Antibody side chains against a PilT-like protein

The surface this antibody Fv covers on its target, a PilT-like protein from Methylococcaceae, is made of several helices and neighbouring loops. It includes a hydrophobic patch, an acidic loop and some basic side chains.

Target sequence: MTKQVVLDASAVLAYLQDETGHEKVHEVLVEGRGILSTVNAAEVVGKLLEAGLAELSVKSVMDNLELQIEPFDDKQAWETGKLRLSTREIGLSLGDRACLTLAYLKKLPVITADKHWDKLATGVKVIQLR

Starting design: VH: QVQLQQSDAELVKPGASVKISCKASGYYSTLRFRHWAKQKPEQGLEWIGYIIFLIGDAKYNEKFKGKATLTADKSSSTAYMQLNSLTSEDSAVYFCKRGATEHWGQGTTLTVSS VL: DIQMTQSPASLSVSVGETVTITCRASENIKNKLAWYQQKQGKSPQLLVYAADRLFDGVPSRFSGSGSGTQYSLKINSLQSEDFGSYYCQHYYLFIFTFGGGTRLEIK

The structures are computed, and so is every verdict on whether a swap strengthens, weakens or maintains binding; nothing is measured. Binder residues carry the prefix VH or VL, and unprefixed residues belong to the target. Numbering runs sequentially along each chain rather than by an antibody scheme. Each trial is compared with the template, the best design so far.

1. Q: What follows from swapping VH R32N, VH D57Y and VL F94W together? A: The set is expected to reduce affinity, so the template stays. In CDR-H1, VH R32 forms a salt bridge with D18 and a hydrogen bond to the Y15 backbone, whereas the shorter asparagine finds no lasting partner. VH Y57 trades a bond to S57 for one to the G52 backbone, and VL W94 covers the same patch as the phenylalanine: L13, L16, Q17, L48 and A51. Losing touch with D18 is a plausible cause, though no swap is isolated.

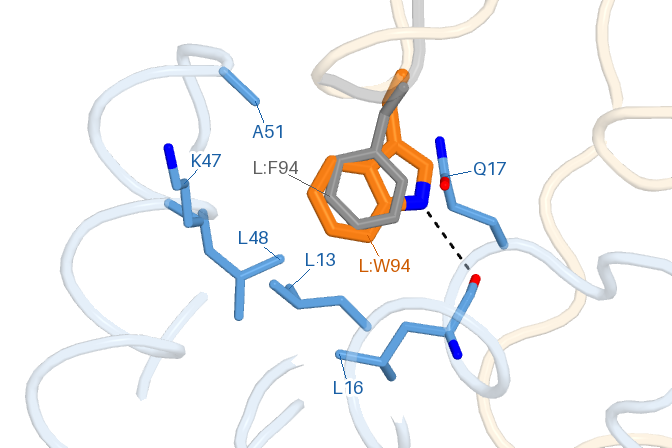
VL F94W beside L13, L16, Q17, K47, L48 and A51, with the old side chain gray, the new one orange and target residues blue. These views use one predicted model apiece and draw its polar contacts as dashes; some don't hold up in repeat predictions, and the text doesn't count them.

2. Q: How does the design fare with VH I55T, VH D57Q and VL L93N? A: These swaps are expected to enhance affinity, and they enter the template. In CDR-H2, VH I55 lies against S60 and V61, while threonine hydrogen-bonds to S57. VH Q57, longer than aspartate and able to donate hydrogen bonds, keeps its link to S57, reaches the backbone of G52 and A54, and rests on L53. Nearby, VH F33 and VH Y50 also settle against L53. VL N93 largely gives up the leucine's contact with E50 and A51, so the benefit may come from the VH side.

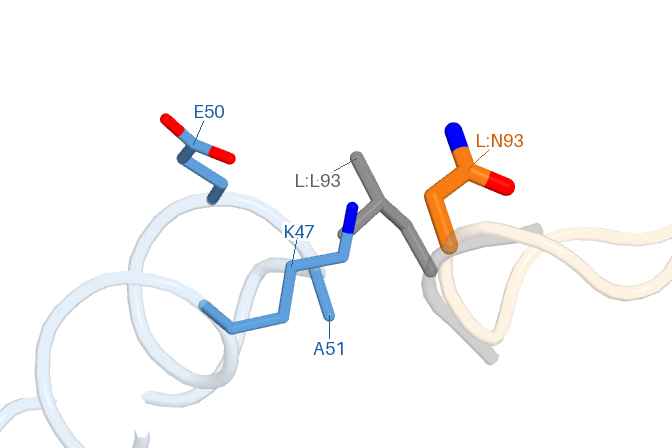
VL L93N with target residues K47, E50 and A51.

3. Q: What about VL Y49R in the framework, VL A50K in CDR-L2 and VL I95W in CDR-L3? A: They are expected to reduce affinity sharply and are dropped. In the template, VL Y49 lies against T20 and R130, while VL A50 just brushes K115 and VL I95 brushes A51. The variant cannot be placed reliably on the target, so its contacts are unknown. New positive charges near R130 and K115 could be repelled, and the tryptophan could be too bulky.

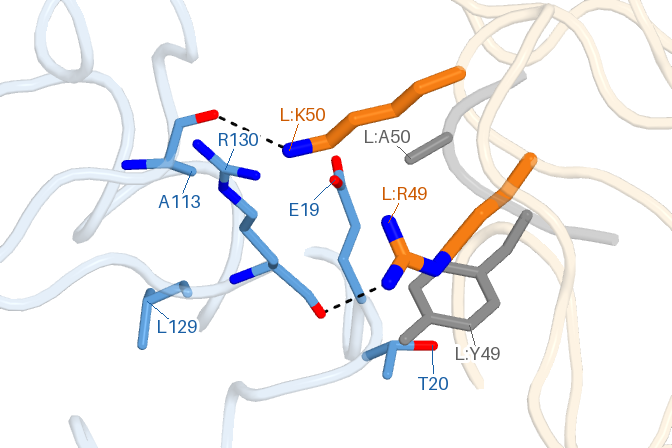
VL Y49R and VL A50K near E19, T20, A113, L129 and R130.

4. Q: Suppose the swaps are VH R32A, VH Q57E and VL F55Y; what then? A: The template stands, as the combination is expected to reduce affinity. VH A32 loses the salt bridge and scarcely reaches D18. VH E57 keeps most of the glutamine's contacts but not the bond to the G52 backbone, perhaps because a carboxylate cannot donate a hydrogen bond. VH Y50 also lets go of A51 and L53. New contacts, including VL Y55 against T20, apparently do not compensate.

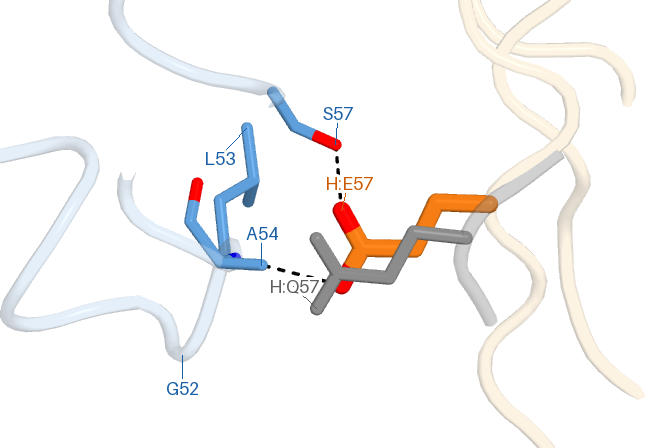
VH Q57E alongside G52, L53, A54 and S57.

5. Q: Where do VH Y50I, VH A100H and VL D52E lead? A: This trio is expected to reduce affinity greatly, and none is kept. In the template, VH Y50 bonds to the A51 backbone and leans on L53, VH A100 in CDR-H3 pairs backbone to backbone with Q17, and VL D52 forms a salt bridge with K115. No trustworthy arrangement emerges for the variant. Losing the tyrosine, crowding Q17 or lengthening the acidic side chain might each contribute.

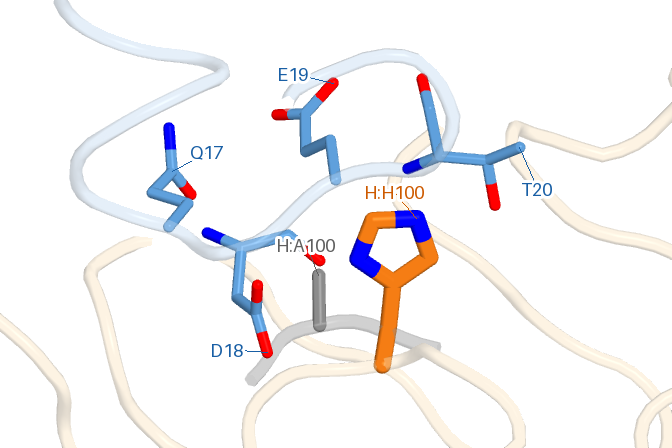
VH A100H next to Q17, D18, E19 and T20.

6. Q: What does VH I52L, in CDR-H2, do alone? A: It is expected to enhance affinity and joins the template. The isoleucine only grazes L53 and V61, whereas leucine sits against L53. The two side chains are equal in size, so moving the branch one carbon outward probably gives a better hydrophobic fit. The gain comes even though VL Y49 loses its packing against R130.

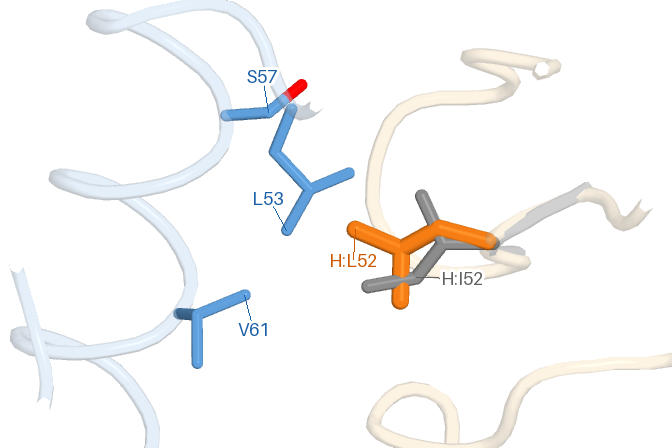
VH I52L with L53, S57 and V61.

7. Q: Which way do VH F33W, VH T101R and VL Y92P move the design? A: Together they are expected to reduce affinity, leaving the template as it is. VH W33 extends from L53 to L16 and L48, and VH R101 exchanges a hydrogen bond to T20 for one to H22 and a salt bridge with E23. However, VL P92 loses the tyrosine's bond to K47, and a backbone bond to Q17 shifts from VL Y91 to VL N93. Proline may distort CDR-L3, but the contacts alone do not explain the result.

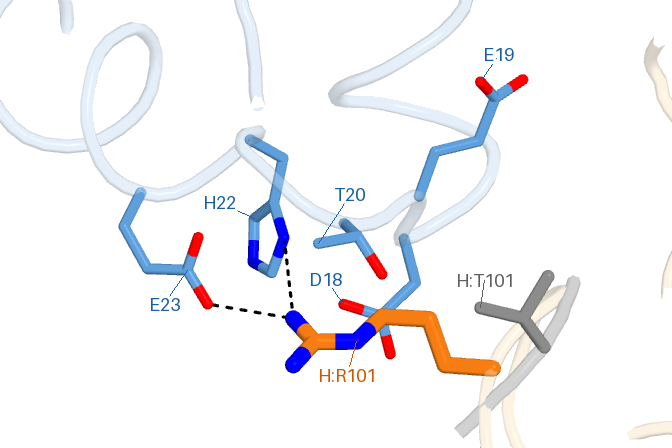
VH T101R among D18, E19, T20, H22 and E23.

8. Q: And VH F33M with VL N31Q and VL Y49W? A: Affinity is expected to stay about the same, and the swaps are not adopted. VH M33 lies on L53 as the phenylalanine does, and VL Q31 remains at the fringe of K115. VL W49 keeps T20 and adds R130. These positions seem to tolerate replacements of similar character.

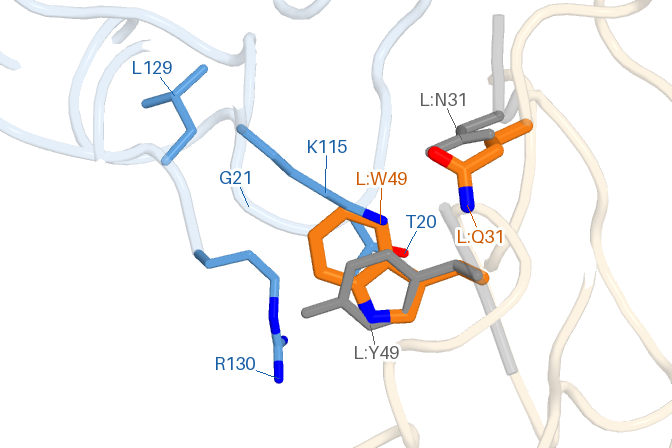
VL Y49W and VL N31Q near T20, G21, K115, L129 and R130.

9. Q: What is the effect of VH S29T in CDR-H1? A: The swap is expected to leave affinity essentially unchanged, so serine stays. Either residue only skims Y15, and the added methyl group finds nothing new to hold.

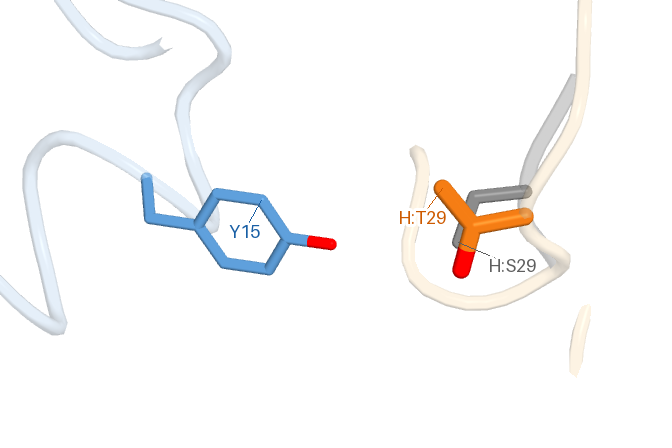
VH S29T beside Y15.

10. Q: How do VH T101I, VH E102M and VL F94L turn out? A: They are expected to reduce affinity by a wide margin and are discarded. VH T101 and VH E102 hydrogen-bond to T20, which their nonpolar replacements hardly meet. VL L94 retains Q17 and A51 but falls short of L13, L16 and L48, which the aromatic ring covers. The design probably suffers from lost polar bonds, a poorly filled hydrophobic patch, or both.

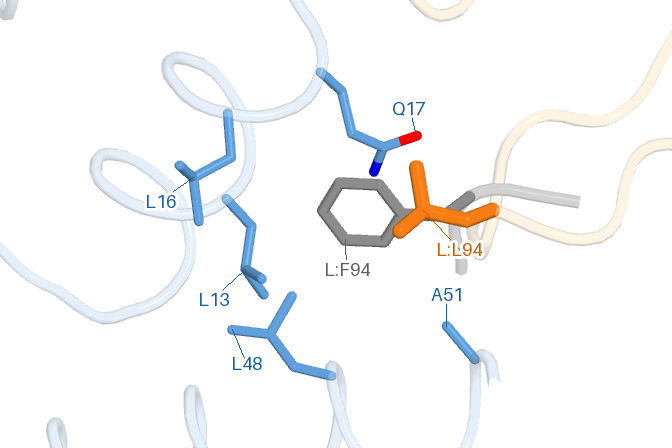
VL F94L against L13, L16, Q17, L48 and A51.

11. Q: What if VH R32A and VH Q57E come with VH E102I? A: This set is expected to reduce affinity, and the template holds. VH A32 gives up the arginine's hold on Y15 and D18, and VH E57 misses the G52 backbone. VH I102 still touches T20 but no longer hydrogen-bonds to it. The likeness to trial 4 casts suspicion on the shared swaps without separating them.

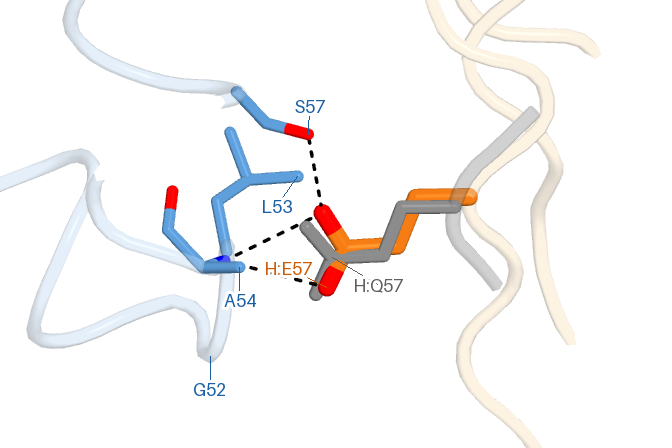
VH Q57E with G52, L53, A54 and S57.

12. Q: What comes of VH Y50G, VH A100L and VL N93D? A: The swaps are expected to reduce affinity steeply and are left behind. VH G50 has no side chain to replace the tyrosine's contacts with A51 and L53, and VH L52 also loses L53. VH L100 keeps the alanine's backbone bond to Q17. VL D93, replacing a loosely engaged asparagine, gains a salt bridge with K47 but sits near the like-charged E50. As in trial 5, a large setback accompanies changes to both VH Y50 and VH A100, though here the lost contacts point more toward the tyrosine.

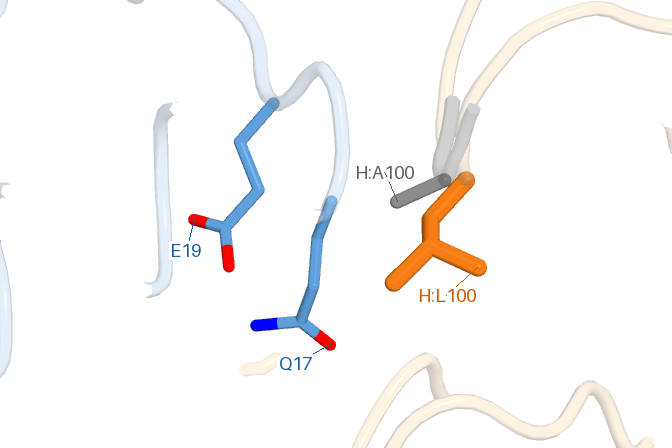
VH A100L next to Q17 and E19.

13. Q: What happens with VH R32Y by itself? A: It is expected to roughly preserve affinity, and the template keeps arginine. Tyrosine gives up the salt bridge and the contact with Y15, but still lies against D18 and adds a hydrogen bond to H22. Positive charge therefore seems dispensable here, perhaps as long as the side chain still fills the space beside D18.

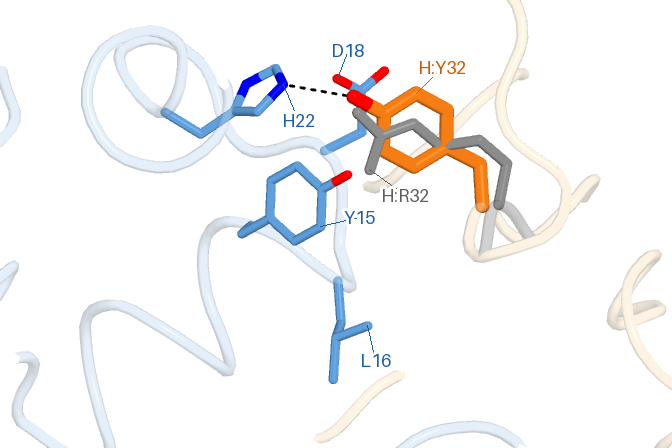
VH R32Y among Y15, L16, D18 and H22.

14. Q: How do VH R32L, VL R53Y and VL N93Y compare with the template? A: They are expected to enhance affinity and are carried forward. VH L32 rests against D18 without a salt bridge. In CDR-L2, VL R53 holds a positive charge near R130, whereas tyrosine lies against that residue. VL Y93 turns a glancing touch on K47 into real packing. Relief of repulsion and aromatic contact with long basic side chains are plausible reasons, though the credit cannot be divided.

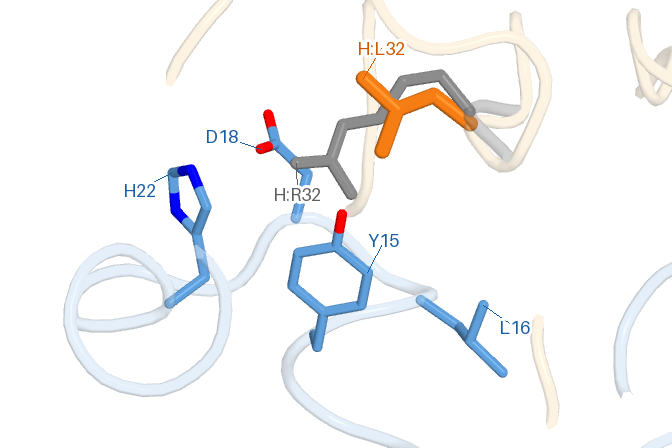
VH R32L among Y15, L16, D18 and H22.

The design from trial 14 is the best overall. It carries VH R32L, VH I52L, VH I55T, VH D57Q, VL R53Y and VL L93Y, which together are expected to enhance affinity greatly over the start.

Final design: VH: QVQLQQSDAELVKPGASVKISCKASGYYSTLLFRHWAKQKPEQGLEWIGYILFLTGQAKYNEKFKGKATLTADKSSSTAYMQLNSLTSEDSAVYFCKRGATEHWGQGTTLTVSS VL: DIQMTQSPASLSVSVGETVTITCRASENIKNKLAWYQQKQGKSPQLLVYAADYLFDGVPSRFSGSGSGTQYSLKINSLQSEDFGSYYCQHYYYFIFTFGGGTRLEIK

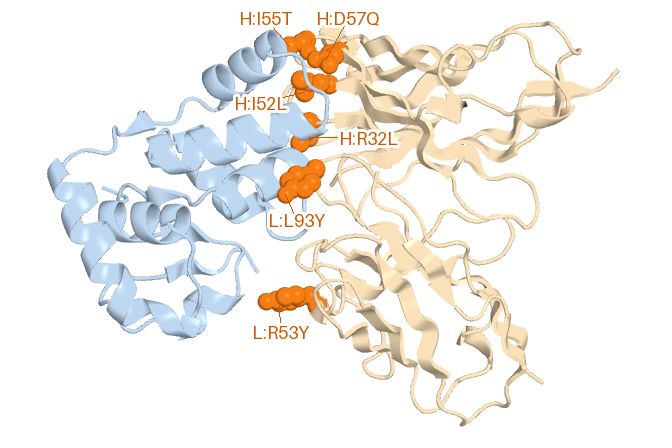
The whole final complex, with the target pale blue, the binder pale orange and side chains that differ from the start as orange spheres.

So what does this target want from a binder? Along A51 to S57, the predictions favor hydrophobic fit around L53, bordered by hydrogen bonds. VH L52 is the one gain shown in isolation, while VH Y50, VH T55 and VH Q57 draw their support from grouped swaps. The predictions also favor phenylalanine at VL 94 over L13, L16 and L48, a small residue at VH 100 beside Q17, and a polar partner such as VH E102 for T20. VH 32 appears to need enough bulk to rest on D18, with charge optional, and tyrosines at VL 53 and VL 93 seem to suit R130 and K47.

The predictions disfavor combinations that put alanine or asparagine at VH 32, glutamate at VH 57, leucine at VL 94 or proline at VL 92. The same goes for those that remove VH Y50, strip the hydrogen bonds to T20, or add positive charge near K115 and R130.